Side-chain replacements in a nanobody modelled against the ribonuclease VapC

The starting design is a nanobody that sits against a largely helical face of ribonuclease VapC from the Microgenomates group, using all three complementarity-determining regions (CDRs) and part of its framework. Every structure and binding outcome described here is a computational prediction, and none comes from an assay.

Target sequence: MDKFLIDSDIIIWYLKGRDKEVQLLEELSRKGELFTSVVTIAEIRAGLTKDAKKIIRELKNIFKPLDITEEIAELTGEFKQKYKLDIADMFIAATAVVNKLTLVTYNKKHFSMPQIKLYSVSTPR

Starting nanobody sequence: QVQLQESGGGLVQAGGSLRLSCAASGTISSIIFMGWYRQAPGKERELVAGILGMSGTDYADSVKSRFTISRDNAKNTVYLQMNSLKPEDTAVYYCAARSFRSPFERYWGQGTQVTVSS

Predicted starting complex, target first:
């Protein structure tokens, strides 16, 4: 079964109920396991006001959270030096590489590293 | 195991108002999201307004400031107050819910027709 790392924008739109992301995540959940980074959890938590604890608890039951390890942090630094992109994106990239996950993101330009396996987002237009 | 029952659609003149209702029953304690979607003929279904948990409301840009989503916890009912209606708001409006138990499945109401005449 496949293993997917879901970027924050997709989870945020899923929470807000946008059809595209609800359908995408339904499809991915049939193909494999869903993961997220603790960096992504922090970004989502920063945007929540009421009910934040309940919502975060439920997200962790849907998307298995992955911690930043020393190995991930070191690879993040290498990516930051080489690609000079936002450090949060480099943490996501390193998490995907170290944990051998397929990254699901709309932001493909920021994840052009050859080590990254990207999921082709197939959405009706 | 969530059932949604919609009401309140109908025909209204442009500039008028309607209030849609969506009553939830069944295993409602696990609901994380309730919202209103609409689909006009020949168009894709779109999110109109939603409530995440008990707190976070969000709206499509096309209805912002004209529509208000609200919740009555005692009745387990979500409302869509639609003001300043325009012919372009004509659509079938659907209530939907998502639950923690089946987080990627959506429970849908039957749909209610809203028609705005000029």

Residues are numbered sequentially along each chain, not by an antibody convention. In CDR3, F104 lies against target Y14, L25, E26, S29, L34 and I62, while P103 makes a backbone hydrogen bond to target Y14 and touches I62. Binder R98 hydrogen bonds to the backbone of target Y14 and L15, and binder R106 forms a salt bridge with target D19. Binder I32 and F100 both rest on target E58.

In CDR2, L52 contacts target L15 and I55, and M54 and S55 hydrogen bond to target D51. Binder F33, Y37, R45, L47 and D58 gather around the target segment from K16 to D19. Each trial alters the running best, initially this design, and is compared with it.

Trial 1 introduces R106Q in CDR3, which is predicted to destabilize the complex with the target. The arginine pairs with target D19 and lies against V22. Glutamine is shorter and neutral, so it cannot form that salt bridge. The variant has no reliably modelled pose, which leaves the lost charge pair as a likely but inferred cause. The starting design is retained.

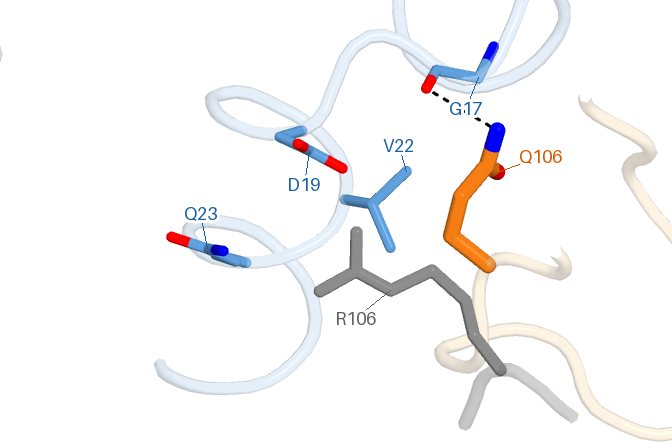
R106Q near target D19 and V22, with the old side chain in gray, the new one in orange and target residues in blue. Here and below, any dashes link polar atoms that lie close in one sampled model; the text goes by what most predictions agree on, which may be fewer bonds.

Trial 2 combines L52Y, R98W and F104S, and versus the running best this variant is probably a far weaker binder. Tyrosine adds bulk where the binder's leucine meets target L15 and I55. Tryptophan replaces the arginine that bonds to the target backbone at Y14 and L15, and serine removes the ring lying among target Y14, L25, L34 and I62. No dependable binding geometry emerges, and the loss cannot be assigned to any one replacement.

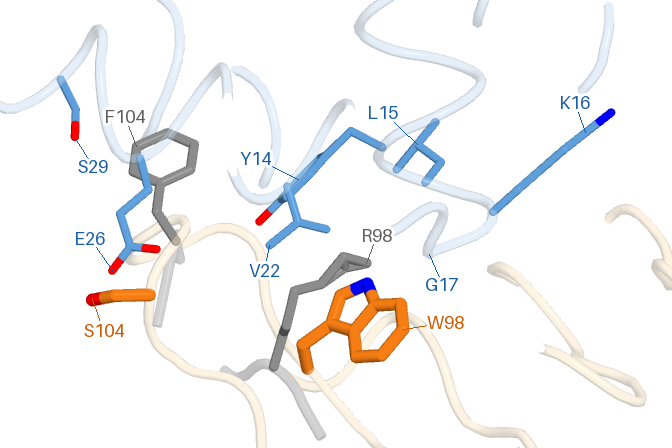
F104S and R98W, shown with target Y14, L15, V22, E26 and S29.

Trial 3 makes R106N, and against the running best the variant is predicted to lose heavily on affinity. Its placement on the target is uncertain. Asparagine is neutral like glutamine and shorter still, so it presumably gives up both the salt bridge to target D19 and the reach toward V22.

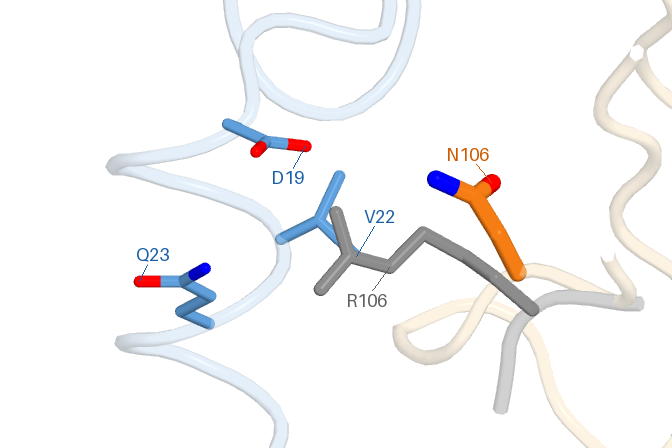
R106N beside target D19, V22 and Q23, with the variant laid onto the earlier design's pose.

Trial 4 introduces L52N in CDR2, and the computed verdict for binding is severe impairment. The leucine sits against the aliphatic side chains of target L15 and I55. Asparagine is of similar size but brings a polar amide, which would be costly to bury there without hydrogen-bonding partners. This is an inference, since the variant cannot be placed with confidence.

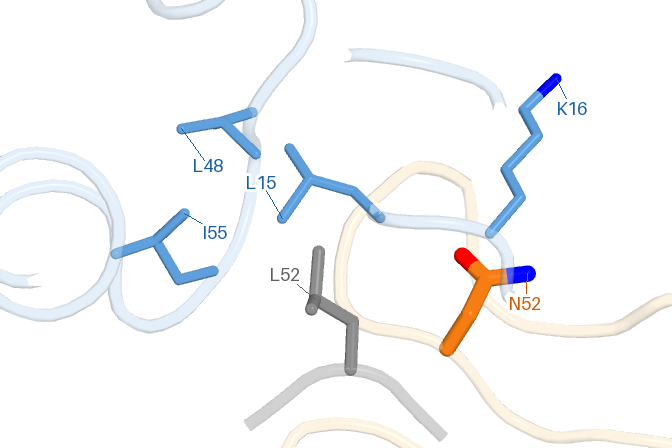
L52N among target L15, K16, L48 and I55.

Trial 5 makes L52P, and the predicted outcome is a large loss of binding to the target, again without a trustworthy pose. Proline is nonpolar, but its ring has less reach and constrains the backbone. Together with the asparagine result, this suggests that target L15 and I55 call for both the hydrophobicity and the shape of leucine.

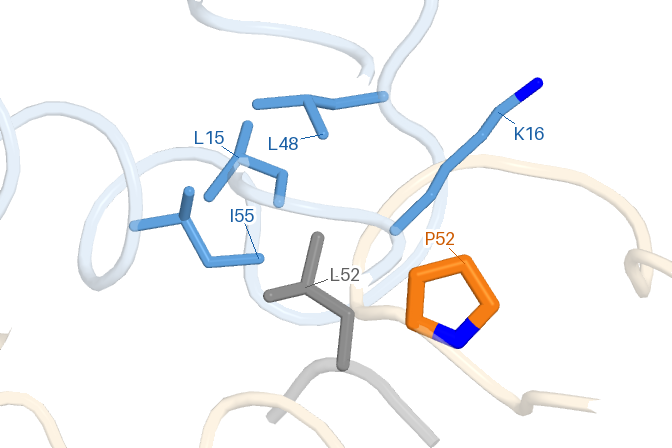
L52P with target L15, K16, L48 and I55.

Trial 6 combines S55A, F100Q and F104T, which together are predicted to destabilize the complex greatly. Alanine lacks the hydroxyl with which binder S55 can bond to target D51. The other replacements remove aromatic rings from CDR3, one resting on target E58 and the other spanning the patch around target L25, L34 and I62. The model settles on no clear arrangement, and the individual effects are not separable. The starting design remains the running best.

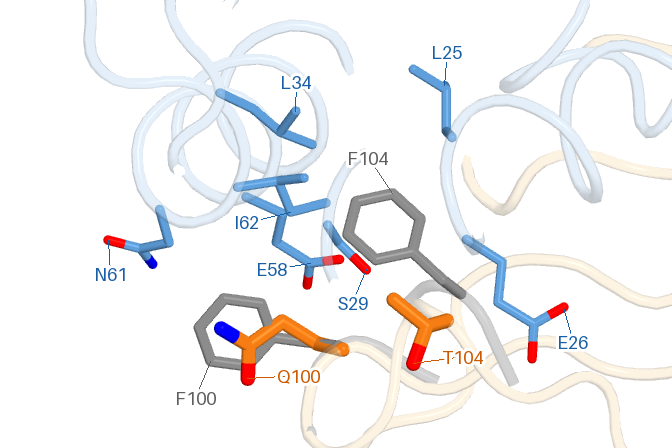
F104T and F100Q near target L25, L34, E58 and I62, with the variant laid onto the earlier design's pose.

Trial 7 makes I32Q in CDR1, and versus the running best this variant is probably the stronger binder. The isoleucine rests on target E58, whereas the glutamine only grazes it. A polar side chain may be more comfortable than a branched hydrocarbon beside that carboxylate, but no new contact appears to explain the gain. I32Q is carried forward.

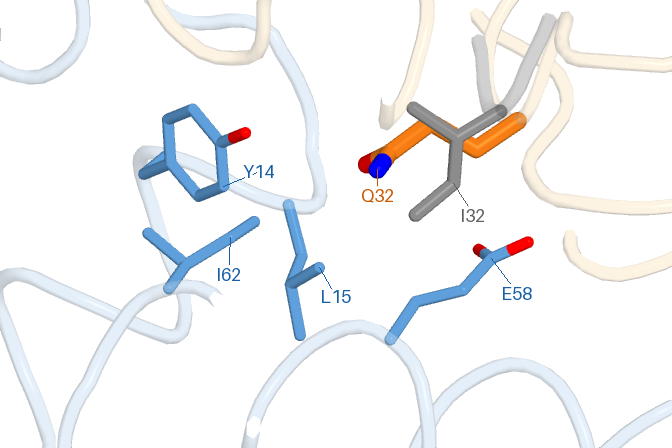
I32Q with target Y14, L15, E58 and I62.

Trial 8 introduces F100W in CDR3, and against the running best the variant wins on predicted affinity. The phenylalanine contacts only target E58, but the larger indole extends along the same helix to I55, L59 and I62 as well. Covering this hydrophobic surface plausibly accounts for the gain.

Neighbouring binder residues also adjust. Q32 now lies against target Y14 and hydrogen bonds to it. R98 picks up contact with target V22 and loses hydrogen bonds to Y14 and the L15 backbone, although it keeps its bond to the Y14 backbone. F100W joins I32Q in the running best.

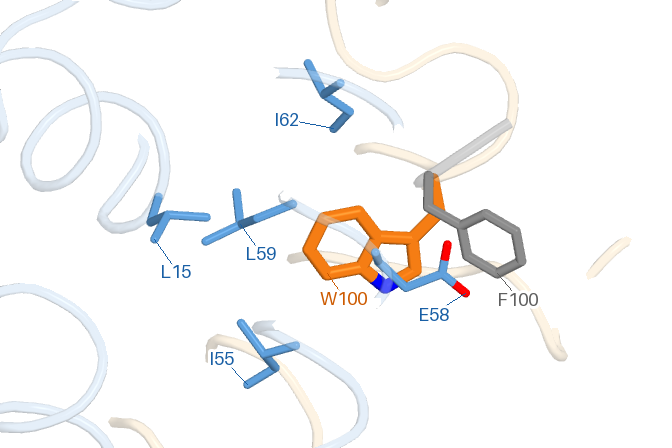
F100W alongside target I55, E58, L59 and I62.

Trial 9 makes F104Y, and the computed verdict for binding is severe impairment. The only addition is a hydroxyl at the tip of the ring, yet the variant has no convincing pose. The phenylalanine contacts target Y14, L25, E26, S29, L34 and I62, and the result suggests a snug, mostly nonpolar site with little room for an extra polar atom.

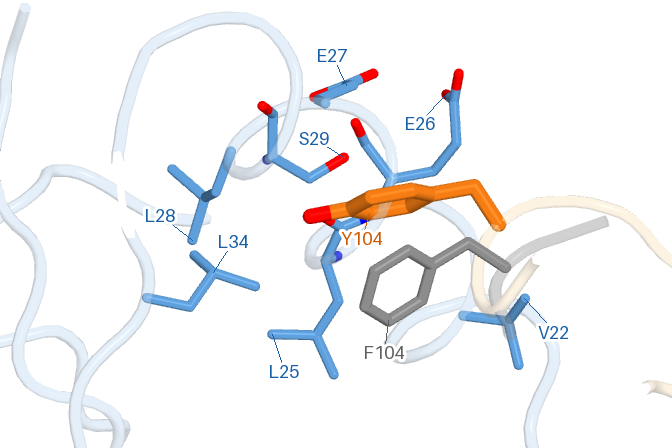
F104Y near target L25, E26, S29 and L34, with the variant laid onto the earlier design's pose.

Trial 10 introduces R98G, and the predicted outcome is a large loss of binding. The arginine bonds to the backbone of target Y14 and lies against Y14 and V22. Glycine removes the whole side chain and may also loosen the base of CDR3. With the bound geometry unresolved, either effect could be responsible.

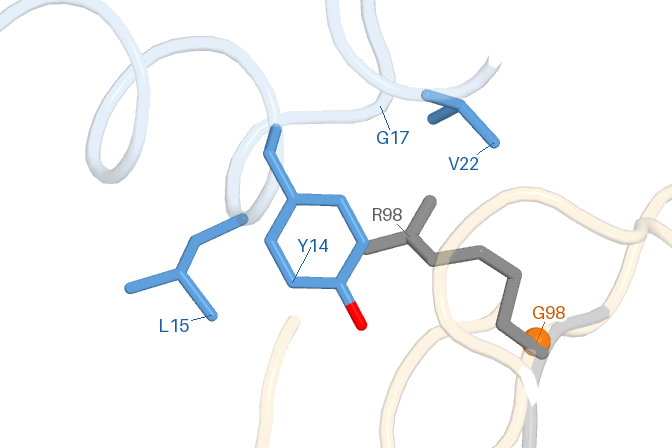
R98G near target Y14, L15, G17 and V22, with the variant laid onto the earlier design's pose.

Trial 11 combines M54E, G56N and D58N in CDR2, which together are predicted to stabilize the complex. Binder G56 has no persistent target contact, whereas N56 rests on target L48 and hydrogen bonds to T49, D51 and the backbone of T49 and K50. An amide can both donate and accept hydrogen bonds, which suits this polar loop. Binder N58 keeps the aspartate's contact with target K16 and adds a bond to its backbone.

Binder M54 only brushes target K50 and D51 in the running best. E54 makes a backbone hydrogen bond to D51, although it also brings a negative charge close to that aspartate. Elsewhere, binder Q32 loses its packing against target Y14. N56 shows the richest new contacts, but no variant isolates its contribution. All three replacements are carried forward.

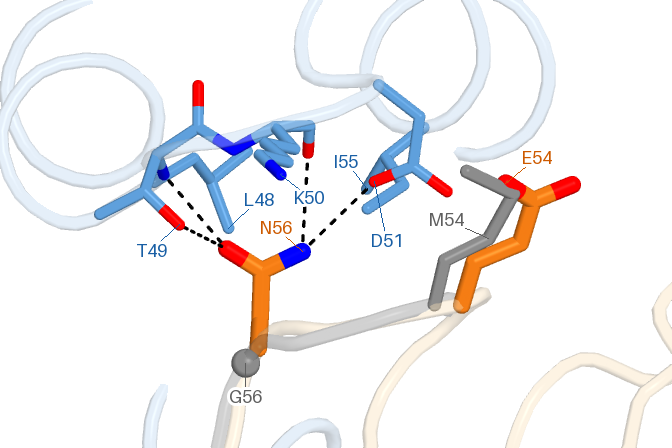
G56N and M54E with target L48, T49, K50 and D51.

Trial 12 combines E54Q, P103T and F104W, and versus the running best the variant is probably a far weaker binder. Q54 removes the like-charge pairing with target D51 but holds no lasting contact, and binder N56 also loses its bond to D51. T103 merely skims target Y14, L15 and G17, without the proline's backbone bond to Y14 or its contact with I62.

W104 leaves the phenylalanine's site around target L25 and L34 and lies on L15, I55, E58 and I62 instead. The indole may be too large for the original site, though the rearrangement could stem from any of the replacements.

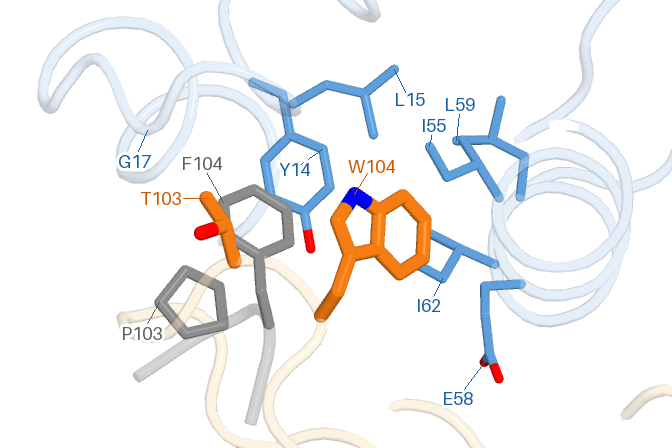
F104W and P103T with target Y14, L15, I55, E58 and I62, the old binder laid onto the new pose.

Trial 13 introduces R106Q into the current running best, and the variant is predicted to lose heavily on affinity. The arginine still pairs with target D19 and touches V22, and the glutamine variant again lacks a credible pose. The replacements accumulated since trial 1 apparently do not make this arginine dispensable.

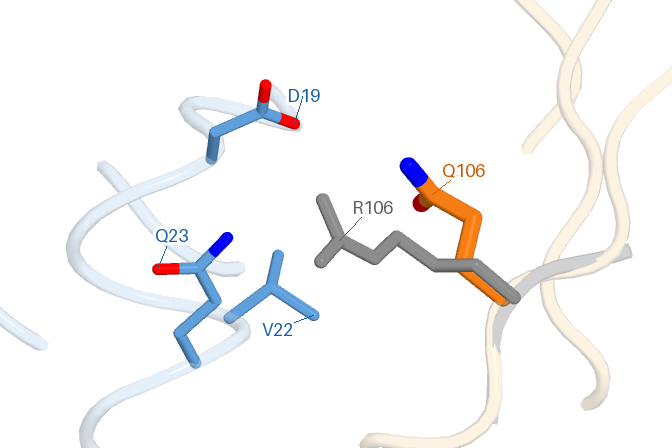
R106Q beside target D19, V22 and Q23, with the variant laid onto the earlier design's pose.

Trial 14 combines W100D, F104L and R106K, and the computed verdict for binding is severe impairment. Aspartate puts a negative charge near target E58, where the indole covers I55 and I62. Leucine offers less surface than phenylalanine to the site around target L25 and L34, and lysine keeps the charge facing target D19 but lacks the guanidinium group. No reliable complex is obtained, and the combination does not show whether leucine or lysine alone would be tolerated.

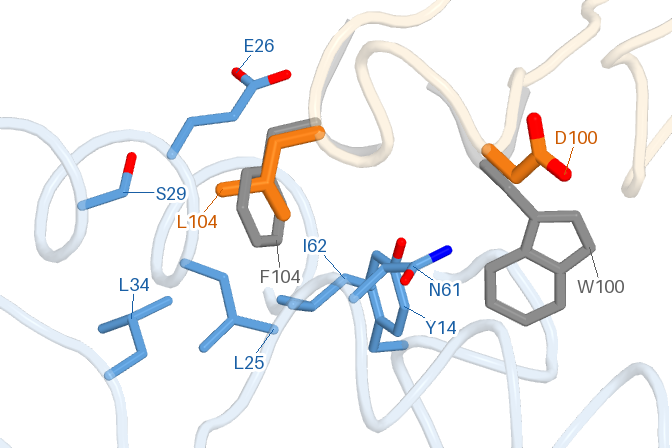
F104L and W100D with target Y14, L25, L34 and I62.

Trial 15 makes Q32M, and the predicted outcome is no real change in binding. The glutamine hydrogen bonds to target Y14, while the methionine packs against the same residue. One contact seems to compensate for the other, suggesting that a flexible, unbranched side chain serves here whether polar or not. The running best keeps Q32.

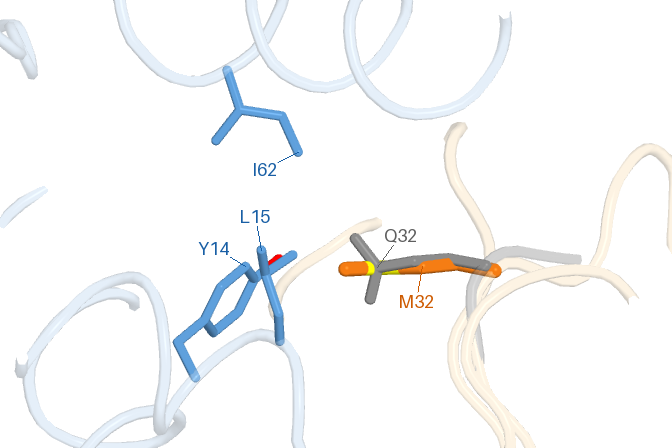
Q32M with target Y14, L15 and I62.

Trial 16 introduces E54H, which is predicted to destabilize the complex greatly. Histidine would relieve the like-charge pairing with target D51, and the glutamate's hydrogen bond to that residue uses the backbone, which histidine shares. Even so, the variant finds no well-defined pose. The contacts do not explain this result.

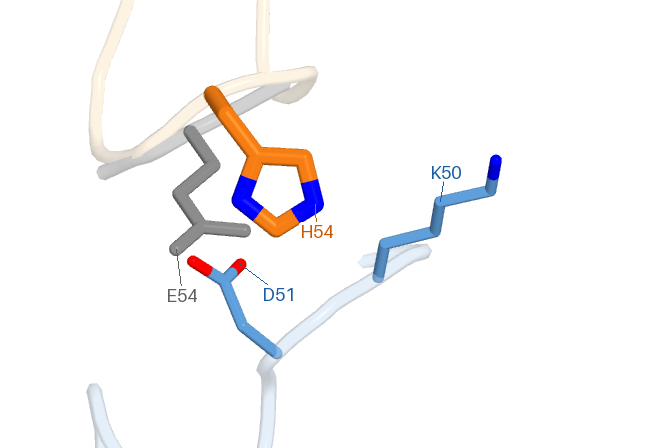
E54H near target K50 and D51, with the variant laid onto the earlier design's pose.

Trial 17 makes R106S, and versus the running best this variant is probably a far weaker binder. Serine has neither the charge to pair with target D19 nor the length to cover V22, and the variant's position on the target is indeterminate. The result agrees with those for glutamine and asparagine, and R106 is retained.

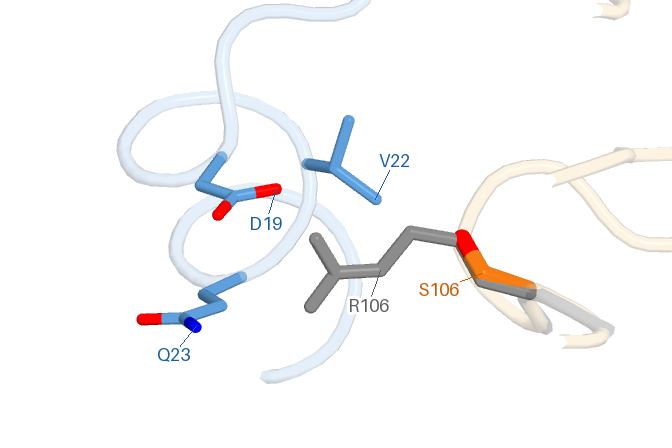
R106S beside target D19, V22 and Q23, with the variant laid onto the earlier design's pose.

The best design overall is that of trial 11, carrying I32Q, M54E, G56N, D58N and F100W. It is predicted to bind far better than the starting design, and its interface is modelled with confidence. That interface also includes a salt bridge between framework E44 and target R125.

Final nanobody sequence: QVQLQESGGGLVQAGGSLRLSCAASGTISSIQFMGWYRQAPGKERELVAGILGESNTNYADSVKSRFTISRDNAKNTVYLQMNSLKPEDTAVYYCAARSWRSPFERYWGQGTQVTVSS

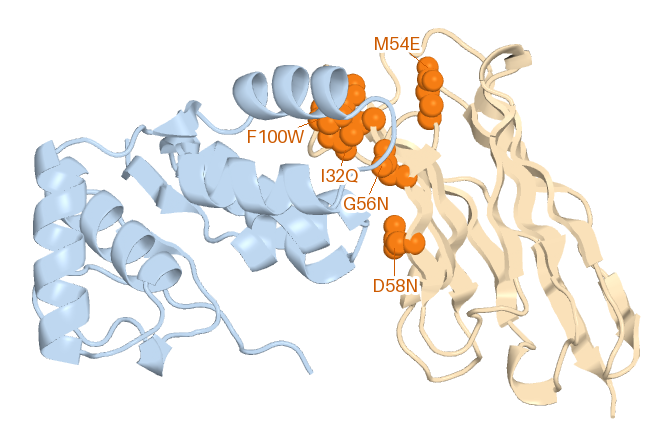
The whole final complex, with the target in pale blue, the binder in pale orange and side chains that differ from the start as orange spheres.

For this target, the predictions favor hydrophobic side chains of specific shape: phenylalanine at binder position 104 among target Y14, L25, L34 and I62, leucine at 52 against target L15 and I55, and tryptophan at 100 along the helix bearing target I55, E58 and I62. They also favor arginine at 106 to pair with target D19, and at 98 to engage the target backbone at Y14. In CDR2 they favor E54, N56 and N58 as a set, bonding to the target loop from T49 to D51 and to the backbone of target K16. Binder position 32 accepts glutamine or methionine beside target Y14.

The predictions argue against neutral polar residues at binder position 106, glycine at 98, asparagine or proline at 52, histidine at 54, and even an added hydroxyl on the ring at 104. On balance, they favor preserving the existing anchors and adding contact from loop positions that make little of it.